Client: The target is the sulfurtransferase complex subunit TusB from Alteromonadaceae: MIIFITTSKSNDVQQRYLRNAETLNIPVILRGNGVYQYSELQNGDFPLYVLADDAVCRGVNCDESDLISHIDVIRFTQQYGKWIVL

The starting design is a 74-residue minibinder: MKKKEYYESYTYEIEGGEVIIEAHADTEENSFPIEATLPDGNITVGDIFEAMEIVDEYKEMAQEFFGFEFEEEQ

A model of the two together, with the target as the first chain:
Amino acid sequence: MIIFITTSKSNDVQQRYLRNAETLNIPVILRGNGVYQYSELQNGDFPLYVLADDAVCRGVNCDESDLISHIDVIRFTQQYGKWIVL
Amino acid sequence: MKKKEYYESYTYEIEGGEVIIEAHADTEENSFPIEATLPDGNITVGDIFEAMEIVDEYKEMAQEFFGFEFEEEQ
Repeated sequence: MIIFITTSKSNDVQQRYLRNAETLNIPVILRGNGVYQYSELQNGDFPLYVLADDAVCRGVNCDESDLISHIDVIRFTQQYGKWIVL
Repeated sequence: MKKKEYYESYTYEIEGGEVIIEAHADTEENSFPIEATLPDGNITVGDIFEAMEIVDEYKEMAQEFFGFEFEEEQ
């Protein structure tokens, strides 16, 4: 599975999924308003990515190594098959 | 009327197959987790974009229907 974070503020449900992501090395993708959580989540012990168009649209600066495109999302989807959208 | 949890399941057809959407609203946690199961096989950028739009529309409808505030607007 892959995890999308789409809200600007975290909640208890997101924190539970992120703990699972640390344990199982599940990719976490910041999309939409979720990109605003980048600075808080970049130190997490899980793979973290940011959808580039959403970060640019909102003026959020991210390390270029963390930025992905919709094509990259295809690769994640083919590998993991399920989206968990939070 | 206030329910603690709501569950809906819905199937969309996209070019790559079927997307199964499972939405689970939790009014006490102000959260609306959505599980989307994408088809196994060839999917396109267009399929990804469509699946994202479907999910976003569900979140907007849930916000309106249940009175959730998922986002703070600028």

Where does it sit?

Consultant: Its third strand pairs with the target's strand at Trp83 and Val85. Its helix covers Trp83 and the target's helical His70, Val73 and Ile74, while binder Asp56 forms a salt bridge with target Arg31. All structures and binding changes here are computed predictions, not measurements. Each trial is compared with the template, the best design so far.

Client: Does I48F make this a better binder?

Consultant: No, a worse one, by prediction. Ile48, in the binder's helix, rests against target Val73, Ile74 and Trp83. Phenylalanine keeps these and reaches His70, but binder Met52 loses that histidine, so the ring may crowd its neighbour.

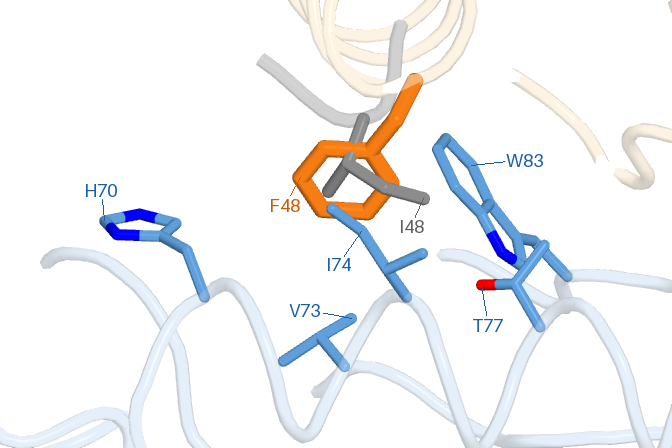
I48F near target His70, Val73, Ile74 and Trp83, with the old side chain gray, the new one orange and target residues blue. Here and below, any dashes link polar atoms that lie close in one sampled model; some don't hold up in repeat predictions, and the text doesn't count them.

Client: Is binding impaired by F49K?

Consultant: Not at all; predicted binding is enhanced. Phe49, on the helix, only grazes target His70, whereas lysine lies against it, though binder Pro33 loses target Leu86. A long, flexible chain with a polar tip may suit this spot. F49K enters the template.

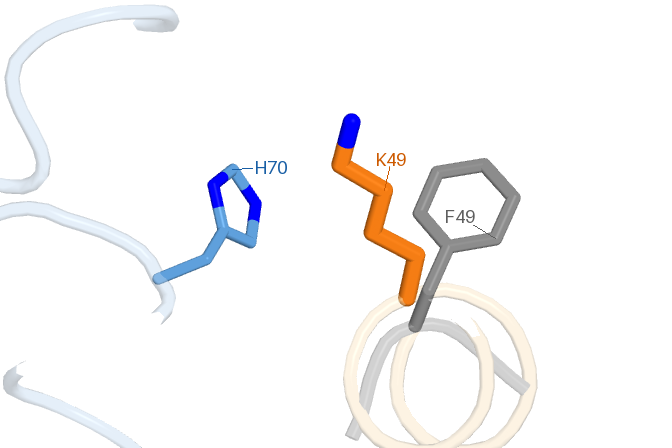
F49K beside target His70.

Client: Does M52F leave binding intact?

Consultant: Yes, essentially untouched in the model. Like methionine, the ring fits among target Phe4, Arg31, His70, Val73 and Trp83. It loses target Leu51, while binder Pro33 regains Leu86. Either large hydrophobic side chain seems to serve, and the template stays.

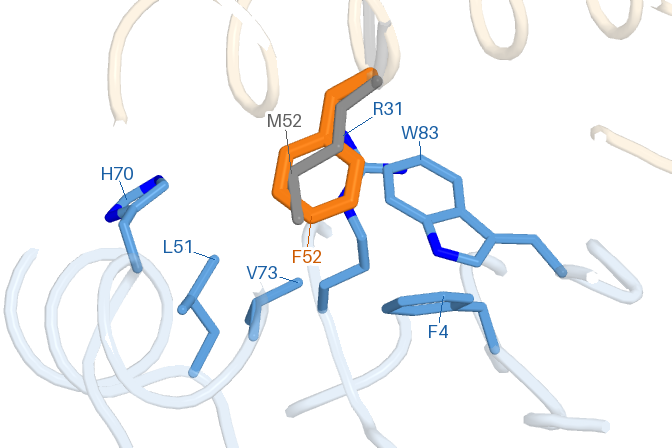
M52F among target Phe4, Arg31, Leu51, His70, Val73 and Trp83.

Client: Does I43L improve the binder?

Consultant: No, it's predicted to be no different. Both isomers only brush target Ile74 and Thr77 from a binder loop, so their shape probably matters little. Isoleucine stays.

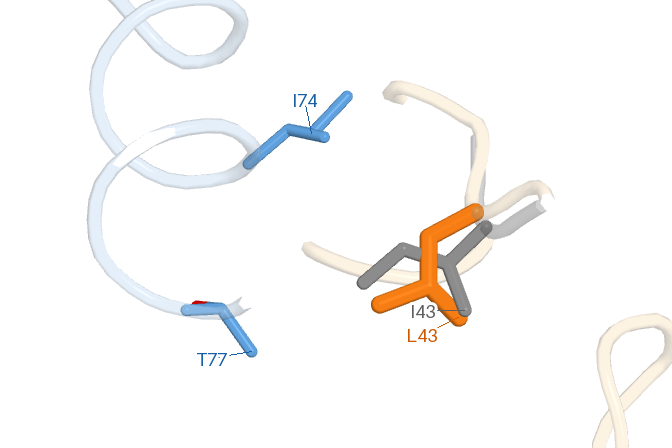
I43L near target Ile74 and Thr77.

Client: Is binding impaired by E35S+V45A+A51M?

Consultant: Yes, severely, the model says. On the binder's strand, Ser35 lacks the glutamate's salt bridge to target Lys82 and its contact with Ile84. On the helix, Ala45 hardly reaches target His70, where valine sat snugly, and Met51 meets Trp83 as alanine did. The shortened side chains may be costly, but no mutation is isolated.

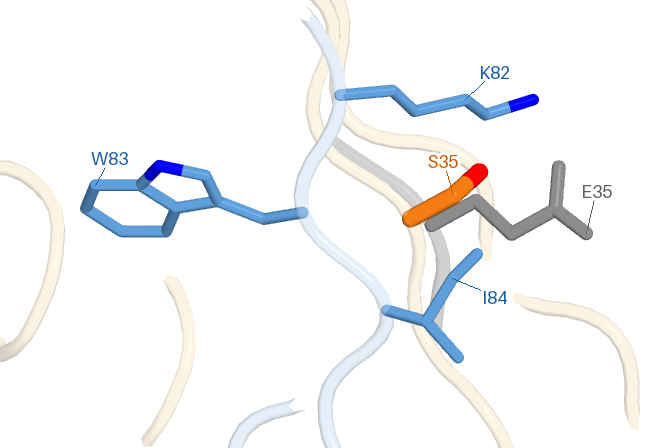
E35S beside target Lys82, Trp83 and Ile84.

Client: Does P33V+A36V+M52F leave binding intact?

Consultant: Yes, and it improves predicted binding. Val33 rests on target Leu86, which proline only skimmed. Val36 keeps alanine's backbone hydrogen bond and packing with target Trp83. Phe52 holds most of methionine's contacts, losing target Leu51 and Val73. Since M52F alone is neutral, the strand-favouring valines plausibly help, perhaps together with it. All three join the template.

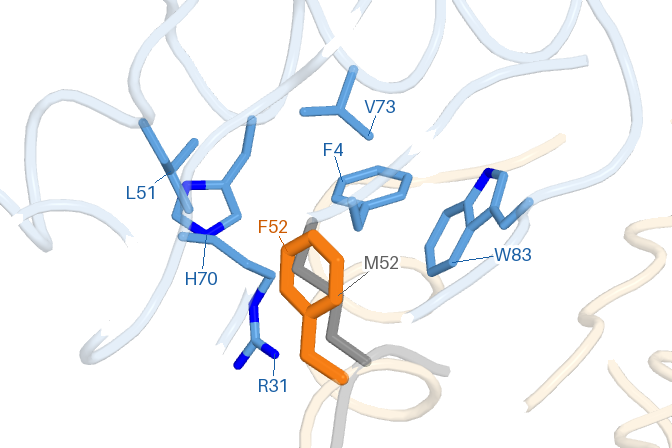
M52F amid target Phe4, Arg31, Leu51, His70, Val73 and Trp83.

Client: Does I34P+I48F+F70Y make a better binder?

Consultant: No, a far worse one is predicted. Pro34 keeps a backbone hydrogen bond to target Val85 and adds packing there, but proline generally strains a strand. Phe48, already unfavourable alone, adds target Thr77. In the binder's tail, Tyr70 loses phenylalanine's contact with target Thr7. New contacts elsewhere, including binder Glu22's salt bridge to target Lys82, don't rescue it.

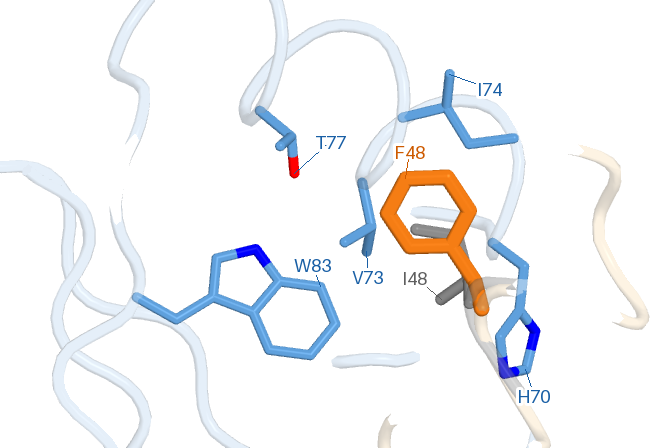
I48F against target His70, Val73, Ile74, Thr77 and Trp83.

Client: Is binding impaired by V45D+F52D+K59H?

Consultant: Yes, predicted binding falls sharply. Asp52 forms a salt bridge with target Arg31, but gives up the ring's contacts with Phe4 and His70, and binder Asp56 loses its own bridge. Asp45 shifts from target His70 to Ile74, and His59 drops lysine's hydrogen bond to target Thr6. Placing charges on a largely hydrophobic face is a likely cost.

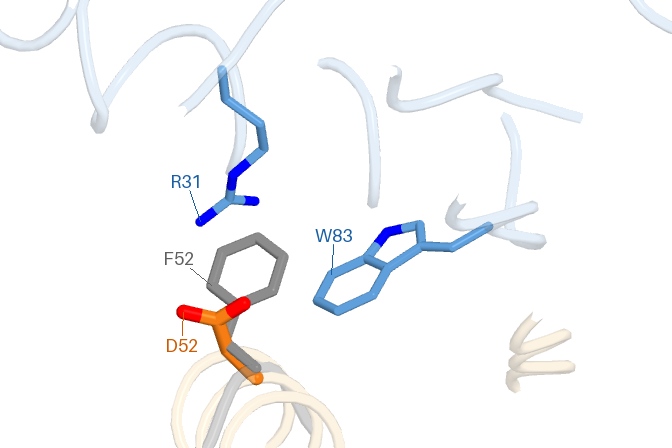
F52D near target Arg31 and Trp83, with the old binder laid onto the new pose.

Client: Does N30D+E35I+K49M leave binding intact?

Consultant: No, it impairs modelled binding. Ile35 keeps target Ile84 but cannot pair with Lys82, and Met49 has only a glancing contact with target His70. Asp30 loses asparagine's faint touch on target Val13. The missing salt bridge and looser packing could both contribute.

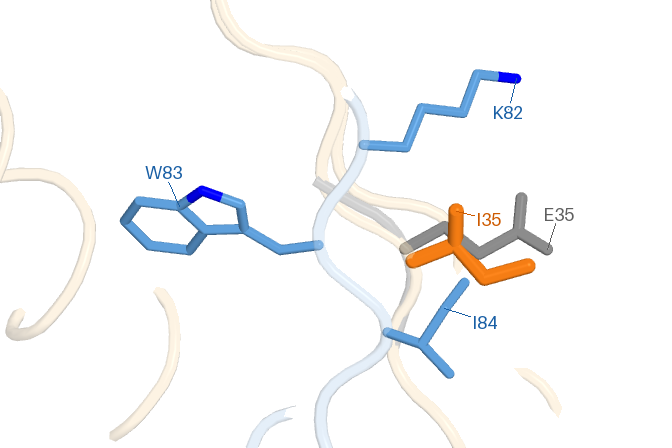
E35I beside target Lys82, Trp83 and Ile84.

Client: Does I34V make a better binder?

Consultant: No, the prediction is about the same. This binder residue holds target Val85 through its backbone, which either strand-friendly side chain can support. The template keeps isoleucine.

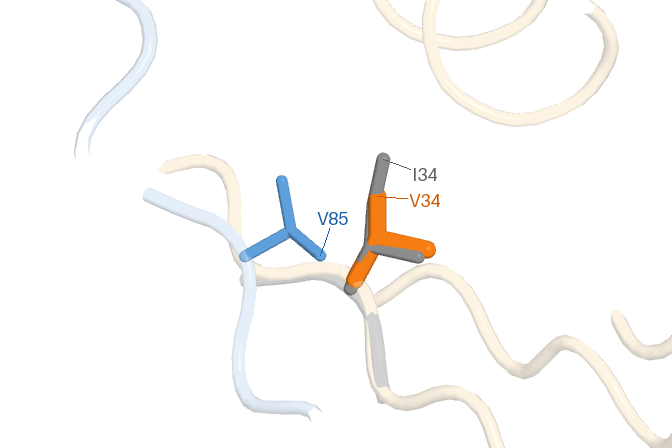
I34V opposite target Val85.

Client: Is binding impaired by K49F+F52L+F70Y?

Consultant: Yes, impaired, according to the model. The smaller Leu52 keeps target Arg31 and Trp83 but loses Phe4 and His70. Phe49 still meets His70, though it reverses a favourable mutation, and binder Val45 loses that contact. Tyr70 keeps target Thr7 and adds a hydrogen bond to Thr6, apparently too little to compensate.

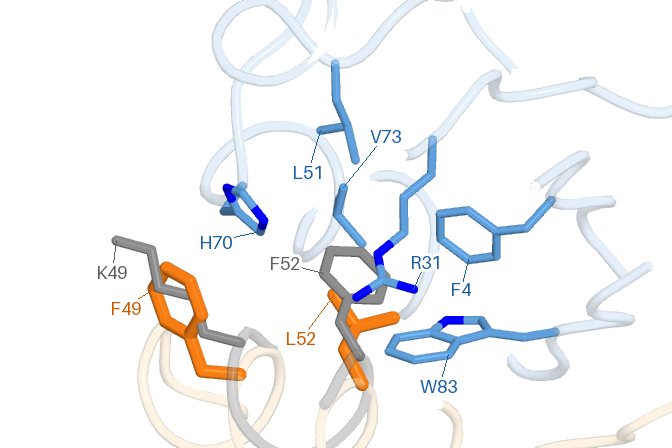
F52L and K49F with target Phe4, Arg31, Leu51, His70, Val73 and Trp83.

Client: Does V45I+K59H+F70L leave binding intact?

Consultant: Yes, predicted binding is essentially unchanged. Ile45 keeps target His70 and adds Ile71, His59 preserves the hydrogen bond to target Thr6, and Leu70 lets go of target Thr7. These positions may be tolerant, or gains and losses may cancel. The template stands.

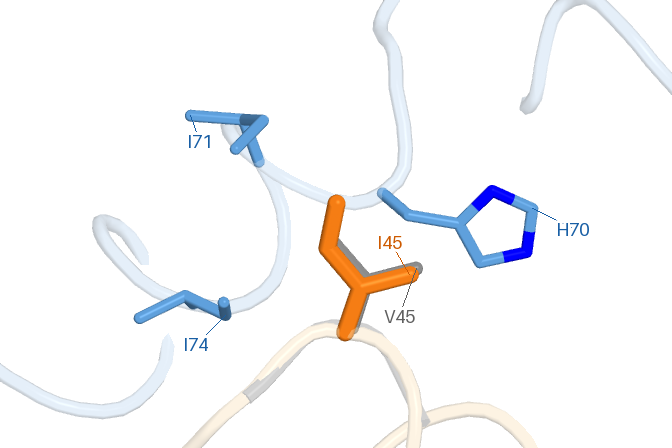
V45I near target His70, Ile71 and Ile74.

Client: Does I34V+K49Y+F70I improve the binder?

Consultant: No, it's predicted to be worse. Val34 keeps its backbone bond to target Val85 and is neutral alone, which points toward the other mutations. Tyr49 still contacts target His70 but lacks lysine's charge and flexibility, while Ile70 loses target Thr7.

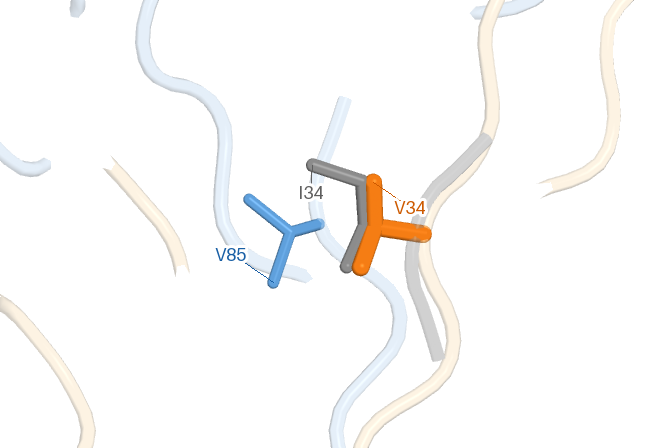
I34V across from target Val85.

Client: Is binding impaired by K49E+A51F+E72D?

Consultant: Yes, computed binding weakens. In the binder's tail, the shorter Asp72 loses glutamate's salt bridge to target Lys9, and binder Lys59 loses target Thr6. Glu49 and Phe51 still meet target His70 and Trp83, respectively. The lost polar links may matter, as may the reversed charge at 49.

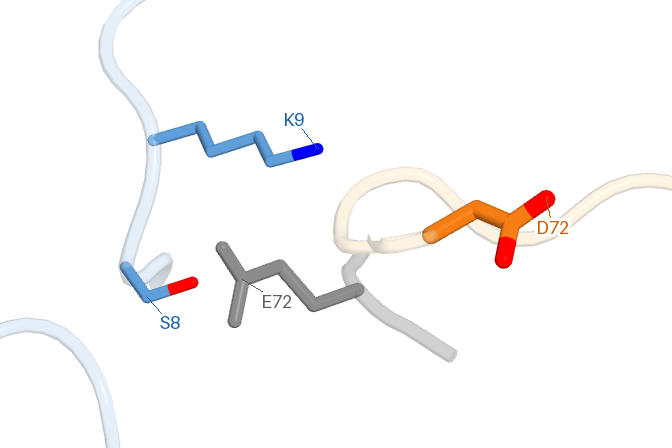
E72D near target Ser8 and Lys9.

Client: Does E22W+L38I+K59Q leave binding intact?

Consultant: No, it impairs predicted binding, and the contacts don't show why. Binder position 22 has no lasting target contact either way, Ile38 covers target Thr77 and Trp83 as leucine does, and Gln59 retains the hydrogen bond to target Thr6.

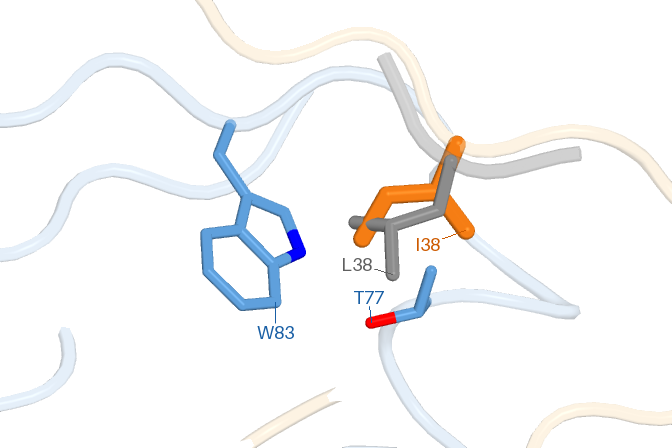
L38I against target Thr77 and Trp83.

Client: Does T37Q+I43H+I48E make a better binder?

Consultant: No, a much worse one, by prediction. Glu48 gains a salt bridge to target Arg31 and a hydrogen bond to His70, but loses Ile74. Binder Asp56 loses its bridge, and Phe52 loses target His70. His43 adds target Thr77, while Gln37, like threonine, scarcely reaches target Lys82. A charge within the hydrophobic patch is the likeliest culprit, though it isn't isolated.

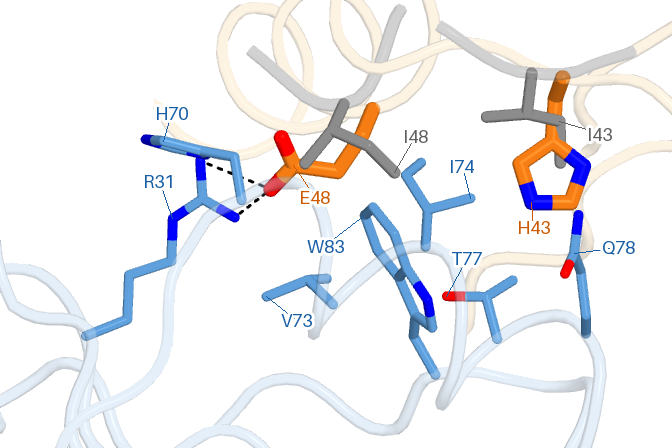
I48E and I43H with target Arg31, His70, Val73, Ile74, Thr77, Gln78 and Trp83.

Client: Which design is best overall?

Consultant: The one carrying P33V+A36V+F49K+M52F, predicted to bind far better than the start, with a confidently modelled interface: MKKKEYYESYTYEIEGGEVIIEAHADTEENSFVIEVTLPDGNITVGDIKEAFEIVDEYKEMAQEFFGFEFEEEQ

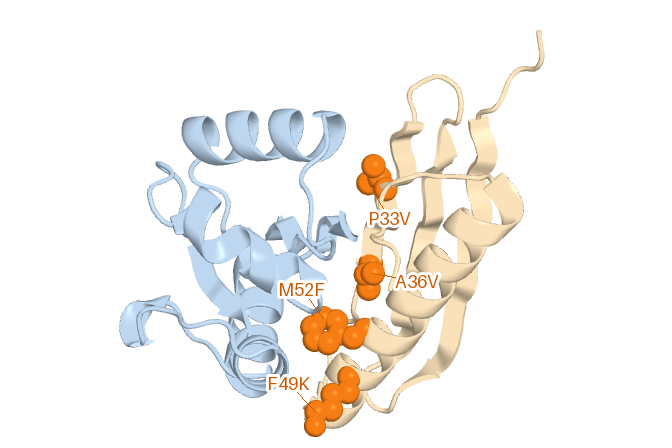
The final complex, with the target pale blue, the binder pale orange and side chains that differ from the start as orange spheres.

Client: What does this target want from a binder?

Consultant: The predictions favour a regular strand whose backbone pairs with target Val85 and Trp83 at binder positions 34 and 36, with valines at 33 and 36 and isoleucine or valine at 34. They favour hydrophobic cover around target Trp83 and the neighbouring helix: leucine at 38, valine or isoleucine at 45, isoleucine at 48, and phenylalanine or methionine at 52.

Around that core, they favour binder Lys49 against target His70, a hydrogen-bonding side chain at 59 for target Thr6, and salt bridges from binder Glu35, Asp56 and Glu72 to target Lys82, Arg31 and Lys9, respectively.

They disfavour phenylalanine at 48 and, on evidence from combined mutations only, proline at 34, smaller side chains at 52 and acids at 45, 48 or 52, even when an acid gains a salt bridge.